Designing a minibinder for an MmcQ/YjbR family protein

The target is an MmcQ/YjbR family DNA-binding protein from Pseudomonadota. Its site spans loops, strands and helices, combining aromatic and other nonpolar side chains with several lysines.

Target sequence: MPKSHDTVHAALKKFGLALPGAHSKSPWPEHDDLAVKDKTFAFMSVAGRPLHISCKLTVSRDEVLKMPFAKPTAYGLGKSGWVSMDFEGVDKPPAELLKRLLLESYRVVAPKKLVAQLEAEQPWTRMGVVR

The starting design is a helical minibinder of 94 residues: NEDIEELEELIEALPGDSPKRLSKDAMERIEELIKKLIRKAGASNEKELEKMLKSIHEAMVKYSVNSDDDDDDDDDDLKDELAMMLMFFLKYIQ

Computed backbone of the complex, before any changes:
Amino acid sequence: MPKSHDTVHAALKKFGLALPGAHSKSPWPEHDDLAVKDKTFAFMSVAGRPLHISCKLTVSRDEVLKMPFAKPTAYGLGKSGWVSMDFEGVDKPPAELLKRLLLESYRVVAPKKLVAQLEAEQPWTRMGVVR
Amino acid sequence: NEDIEELEELIEALPGDSPKRLSKDAMERIEELIKKLIRKAGASNEKELEKMLKSIHEAMVKYSVNSDDDDDDDDDDLKDELAMMLMFFLKYIQ
């Protein structure tokens, strides 16, 4: 596994935990997930393993599914907007893209009050921009 | 394997515009299938499997008793959460 996977994993975790009300949730072996109000908005691998991440994408789904590392999440979850991204064999996972996808998933899953709080404090997030 | 196939069918029925509540019968059947598959897997990873069973049970309880006073979107997220948990269980057990 390339060392870049751990670097990207840490960057995604730092970014995701900074979102209002976000917290870690690890109910599974080999998972280091991100949740808000106990609802998971990113299912993510642990450090030391090849990066994989699943996000709920109601806006970017079709574009992201054109990418070689992305597929609809299994068992009908793809119809709900879930996209699974597997970076095993990928040298440098695209951290900035993945932060935008984390933001999109958070905005879909989080309570509307927390999304409004985020957008009031960071207005650029209304356009899906991360800084 | 017939038990895996049955669990897969139950998982595929969860996401999307399904009824808000998971039936008592479906919850009992899901739990029966999980326990049966754990017994077949043996004791080599029992601690991890028991943690997964507990998490799945808690998720099913949240789904079955979730109040829908104001926000139906929470139920769809809980259905998705349970389906994801069951998918990961199946990947782990094989």

All structures here are computed, and every verdict on binding comes from a prediction about the interface, not a measurement. Each trial makes substitutions in the reference, meaning the best binder so far, and is compared with it.

1. What does Lys51Leu/Glu81Arg do to the starting design? It ranks worse. In helix 4, Glu81 forms a salt bridge with target Lys25 and hydrogen-bonds to target Thr40, whereas arginine puts a positive charge beside that lysine. In helix 3, Leu51 gives up a hydrogen bond to the backbone of target Ser26. Charge repulsion is a plausible cause, though either substitution could contribute.

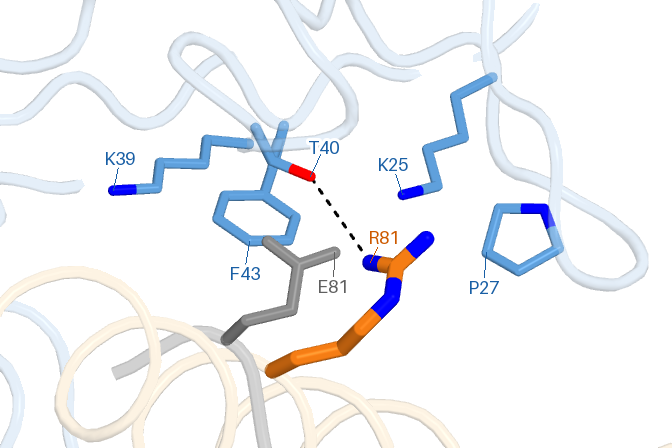
Glu81Arg, with the old side chain gray, the new one orange and target residues, including Lys25 and Thr40, blue. These views use one predicted model apiece and draw its polar contacts as dashes; only those that persist from model to model count as bonds in the text.

2. How does Lys51Gln/Met85Tyr fare? Predicted binding is stronger, and this becomes the reference. Met85 in helix 4 touches only target Trp28, while tyrosine also reaches target Pro27 and Phe43. Position 51 trades its contacts with target Ser26 and Pro27 for Pro29. The broad ring probably fills this nonpolar patch more fully, but its share of the gain is not isolated.

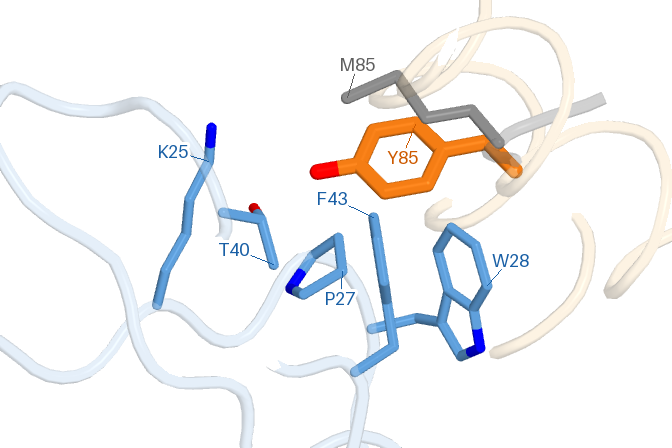
Met85Tyr beside target Pro27, Trp28 and Phe43.

3. What follows from Asp74Tyr/Phe88Val, both in helix 4? The pair scores below the reference. Tyr74 lies against target Lys37 and Lys39 but cannot keep aspartate's salt bridge to Lys39. Phe88 meets target Trp28, His31 and Phe43, of which the shorter valine reaches only Trp28. Either loss could matter.

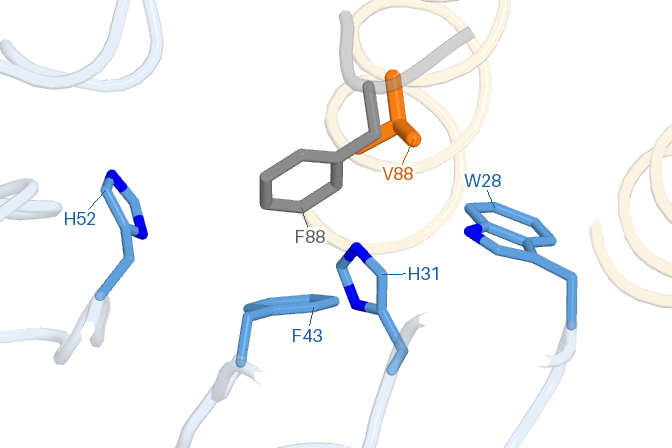
Phe88Val with target Trp28, His31 and Phe43.

4. Where does Tyr85Val rank? It ranks worse than the reference. Valine stays against target Trp28 but loses Pro27 and Phe43. With no other substitution involved, this suggests that position 85 needs enough reach to span the patch, although valine's poor fit to helices may also count.

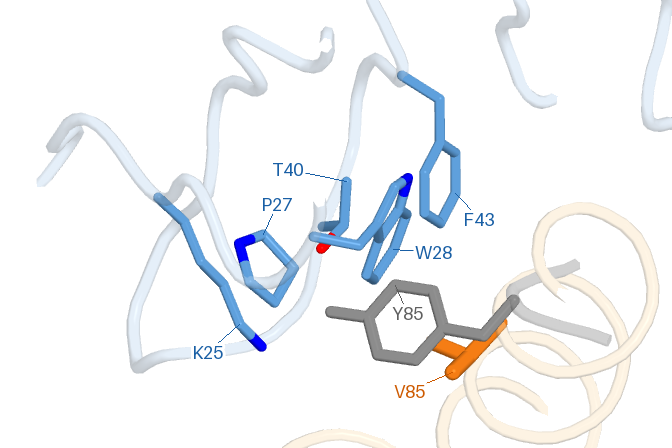
Tyr85Val near target Pro27, Trp28 and Phe43.

5. What is the effect of Phe88Asn? It is predicted to diminish binding. The small polar amide keeps contact with target Trp28 and leaves His31 and Phe43, so it probably covers these rings poorly. Farther away, binder Glu8 and Glu12 come off target Tyr75.

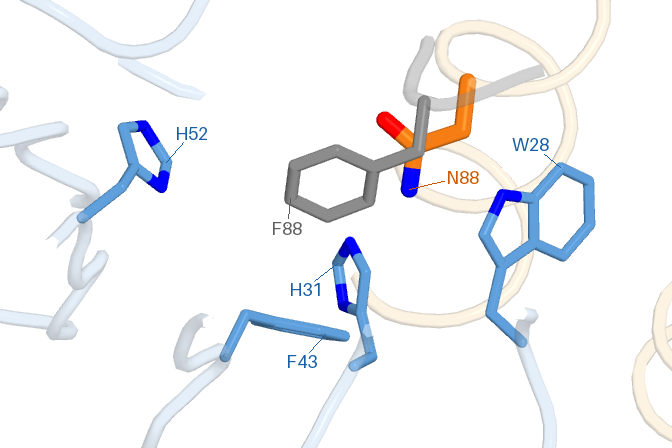
Phe88Asn alongside target Trp28, His31 and Phe43.

6. Does Asp80Glu make a difference? It brings a predicted gain and is carried forward in the reference. This helix 4 position retains its salt bridge to target Lys56, its contact with Leu77 and its hydrogen bond to Trp82, and now also hydrogen-bonds to target Ser80. The extra methylene seems to place the same charge more favorably among these partners.

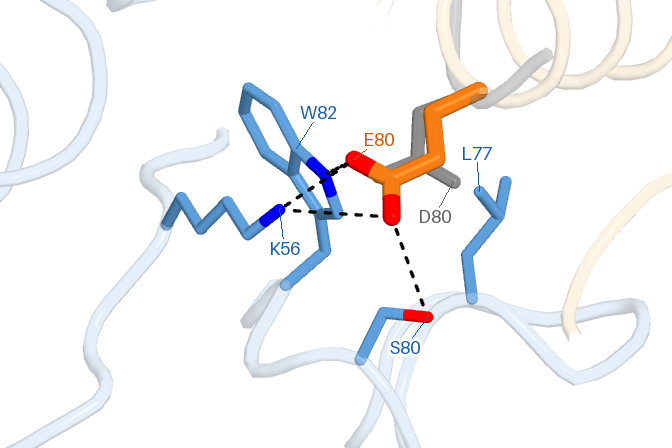
Asp80Glu among target Lys56, Leu77, Ser80 and Trp82.

7. How does the design respond to Met52Gln? Predicted binding is far weaker. Met52 in helix 3 rests against target Trp28, but glutamine finds no lasting partner. Binder Glu48 also loses target Pro29, and binder Gln51 loses Trp28. Since methionine and glutamine are similar in size, nonpolar character is probably what the tryptophan ring needs here.

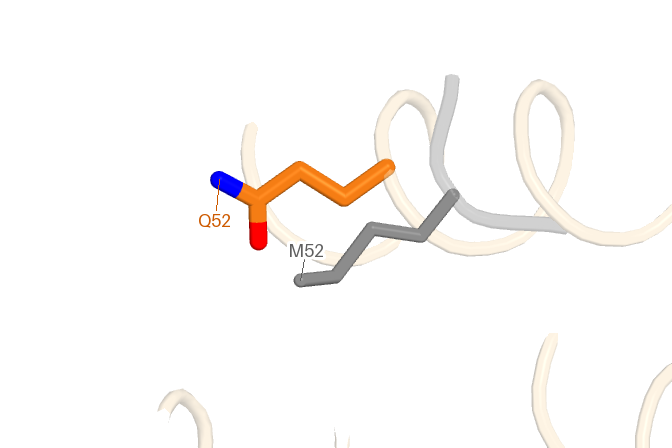
Met52Gln, with the old binder laid onto the new pose and no target residue near enough to draw.

8. What happens with Glu8Ala/Lys62Arg? The ranking is about the same, and the reference stays. In helix 1, Ala8 still touches target Tyr75, without glutamate's hydrogen bond. In helix 3, Arg62 behaves like lysine, pairing with target Asp38 while sitting near the like-charged Lys25. The hydrogen bond from position 8 appears dispensable in this setting.

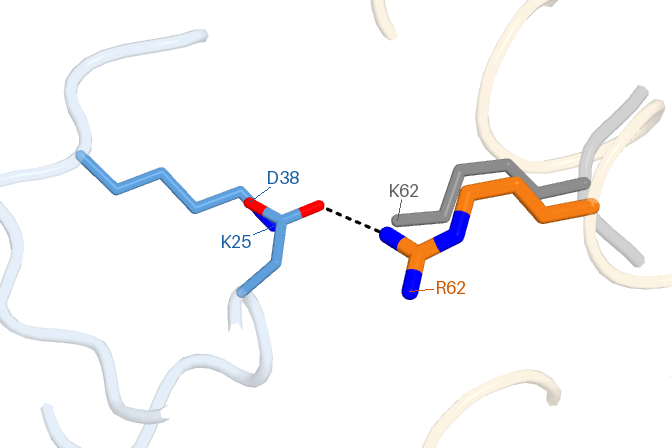
Lys62Arg with target Lys25 and Asp38.

9. How does Ile11Arg compare with the reference? It scores far below it. Both side chains contact target Tyr75 from helix 1, and binder Pro15 loses its contact with target Leu77. A long, charged side chain may be hard to accommodate here, but the contacts alone do not explain so large a drop.

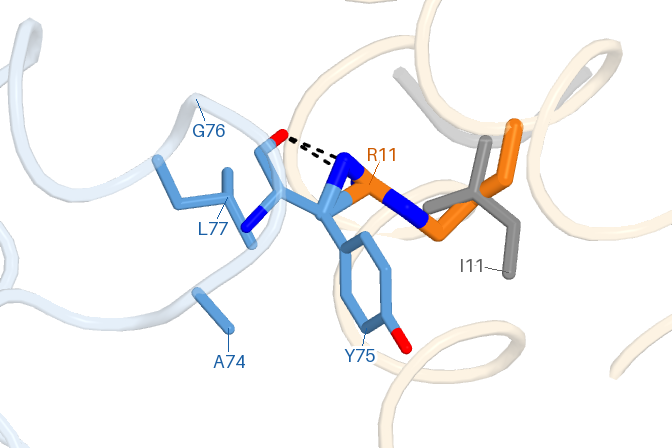
Ile11Arg beside target Ala74, Tyr75, Gly76 and Leu77.

10. What comes of Gln51Lys/Tyr85Phe? The result is a large predicted loss. Lys51 regains its hydrogen bond to the backbone of target Ser26 but gives up glutamine's contacts with Trp28 and Pro29, and binder Ser55 leaves target Pro27. Phe85 keeps the same partners as tyrosine. The contacts point toward position 51, yet a role for the missing tyrosine hydroxyl cannot be excluded.

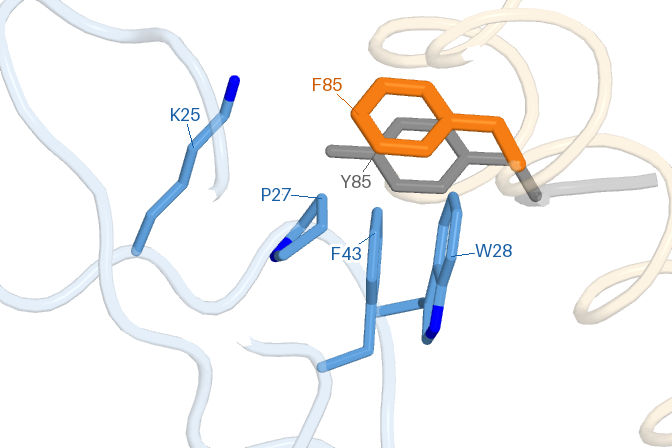
Tyr85Phe with target Pro27, Trp28 and Phe43.

11. Where does Glu8Tyr/Phe88Glu leave the design? It ranks far worse. Tyr8 fails to keep glutamate's hold on target Tyr75, and binder Glu12 and Pro15 lose their contacts along the same stretch. Glu88 still reaches target Trp28 and His31 but not Phe43. A carboxylate among these rings is probably costly to strip of water, though the two effects cannot be separated.

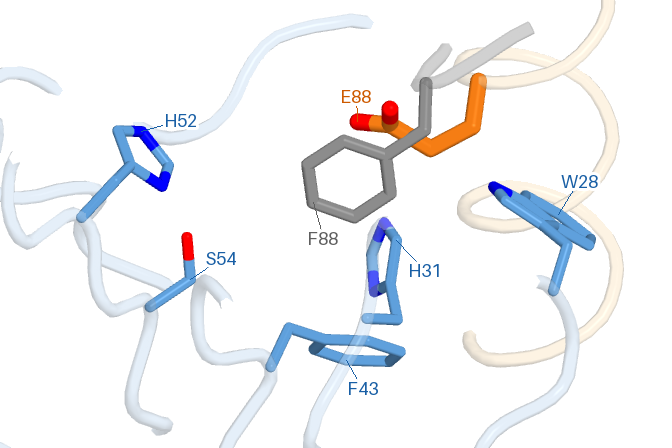
Phe88Glu near target Trp28, His31 and Phe43.

12. And Phe88Ala on its own? Predicted binding is much weaker. The methyl group touches target Trp28 but falls short of His31 and Phe43. Binder Pro15 also loses target Gly76 and Leu77, and binder Gln51 loses Trp28, suggesting that the phenyl ring helps seat the wider interface.

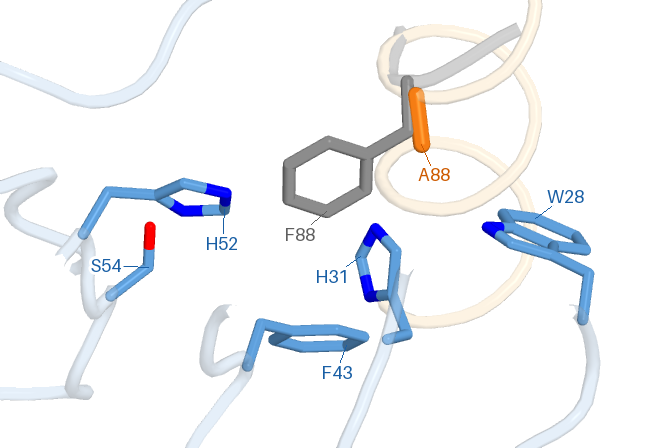
Phe88Ala beside target Trp28, His31 and Phe43.

13. Does Glu8Asp/Glu12Asp shift the prediction? It leaves it essentially level, so the reference is kept. Asp8 preserves both the hydrogen bond and the packing with target Tyr75, while Asp12 only grazes the ring that Glu12 lies against. Helix 1 seems to tolerate shorter acids at these positions.

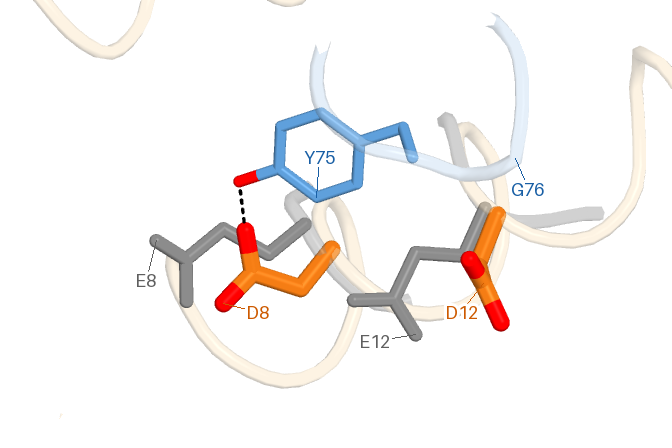
Glu8Asp/Glu12Asp with target Tyr75 and Gly76.

14. What does Glu8Ile/Phe88Thr bring? It is predicted to diminish binding sharply. Ile8 loses target Tyr75, and binder Glu12 and Pro15 again let go of their partners. Thr88 contacts target Trp28 and His31 but misses Phe43, like the earlier replacements for Phe88. That shared loss is suggestive, although position 8 may add to the damage.

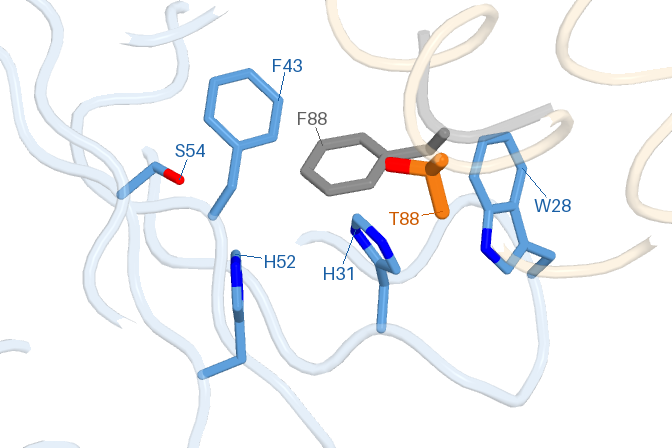
Phe88Thr alongside target Trp28, His31 and Phe43.

15. How does Ile11Ala/Glu48Gln perform? It roughly ties with the reference and is not carried forward. Ala11 only brushes target Tyr75. In helix 3, Gln48 stays on target Pro29 but sheds both the charge repulsion and the backbone hydrogen bond with target Glu30, changes that may cancel. Unless one substitution masks the other, isoleucine's bulk is not essential at position 11.

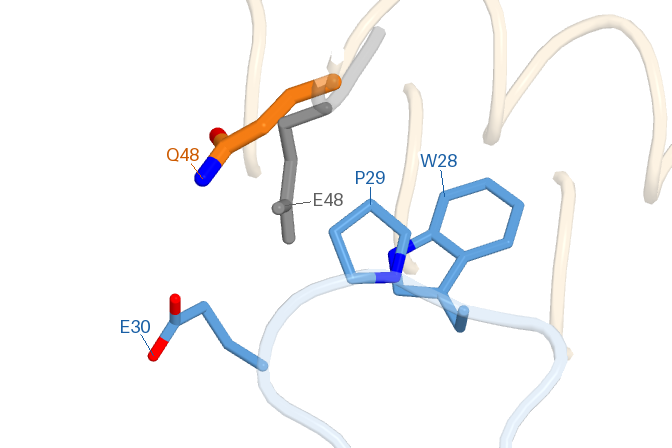
Glu48Gln near target Trp28, Pro29 and Glu30.

16. What does Glu8Arg do by itself? It scores below the reference. Arginine loses the hydrogen bond and packing with target Tyr75 and settles on nothing else, while binder Ile11 and Glu12 also leave that ring. Helix 1 appears to disengage, and a new salt bridge from binder Asp77 to target Lys56 does not make up the difference.

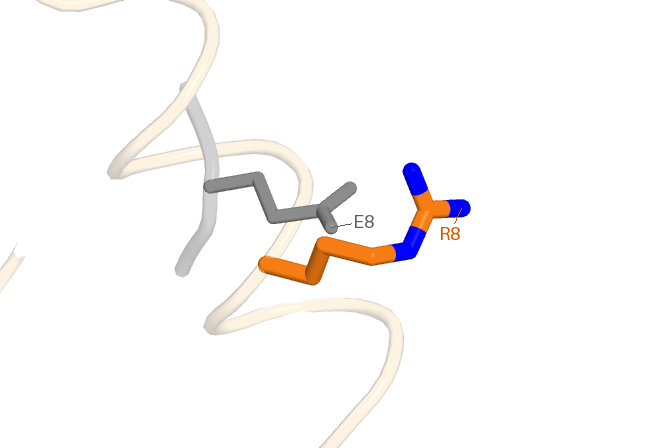
Glu8Arg, with the old binder overlaid on the new pose and no target residue close enough to show.

17. How does Tyr85Val/Leu90Met turn out? It ranks far worse. Met90 in helix 4 lies against target Tyr75, which leucine hardly reaches, but Val85 again loses target Pro27 and Phe43. Binder Gln51 and Ser55 lose target Trp28 and Pro27, respectively. Trial 4 makes valine a likely contributor, though the drop there is smaller and the reference differs.

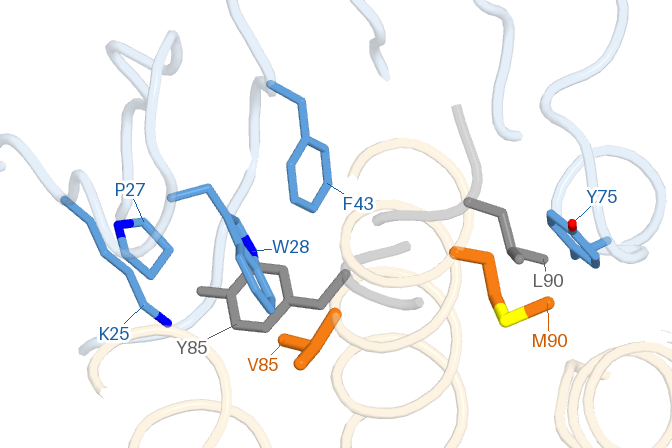
Tyr85Val/Leu90Met with target Pro27, Trp28, Phe43 and Tyr75.

18. What is the outcome of Gly16Thr/Asp76Gln? The pair is predicted to boost binding and becomes the reference. Neither old residue has a consistent partner on the target. Thr16, in a loop, now rests against target Gly76 and Lys79, while Gln76 in helix 4 hydrogen-bonds to target Ser80. Binder Glu12 gains a hydrogen bond to the backbone of target Gly76, and binder Met87 reaches target Leu77. Together the substitutions seem to extend the interface, and neither can be credited alone.

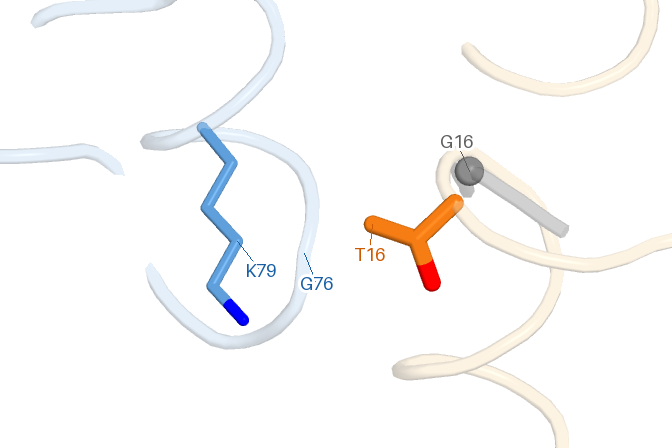
Gly16Thr beside target Gly76 and Lys79.

The best design overall comes from trial 18 and carries Gly16Thr/Lys51Gln/Asp76Gln/Asp80Glu/Met85Tyr. It ranks far better than the start, and its interface is predicted with confidence.

Final sequence: NEDIEELEELIEALPTDSPKRLSKDAMERIEELIKKLIRKAGASNEKELEQMLKSIHEAMVKYSVNSDDDDDDDDQDLKEELAMYLMFFLKYIQ

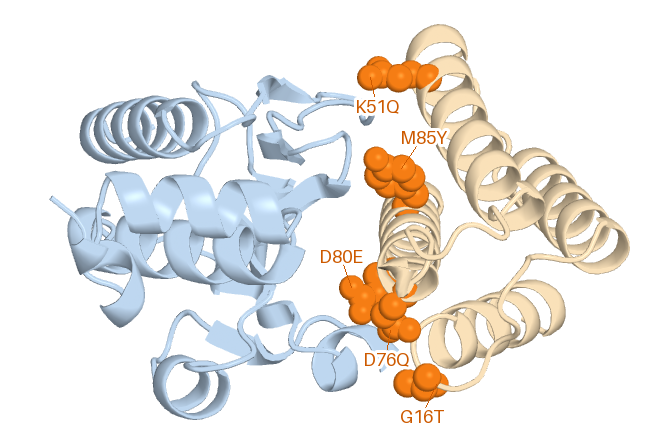
The final complex, with the target pale blue, the binder pale orange and the side chains that differ from the start as orange spheres.

The predictions favor a binder that covers the target's Pro27, Trp28, His31 and Phe43 with large, mostly nonpolar side chains: phenylalanine at 88, tyrosine at 85 and methionine at 52. Glutamine at 51 is favored in combination with Tyr85. Binder Met84 and Met87 continue this surface toward target Thr73 and Leu77, although no trial tests them.

Around that core, the favored design sets acids against the target's lysines: Glu80, in preference to aspartate, against Lys56, Glu81 against Lys25, and Asp74 and Asp77 against Lys39. Neutral polar residues at binder positions 16 and 76 jointly add predicted strength. Helix 1 allows more variety, accepting alanine or aspartate at 8, alanine at 11 and aspartate at 12 in the combinations tried.

The predictions disfavor small or polar residues at 88, valine at 85, glutamine at 52 and arginine at 8 or 11. On the weaker evidence of paired substitutions, they also argue against giving up the acids at 74 and 81.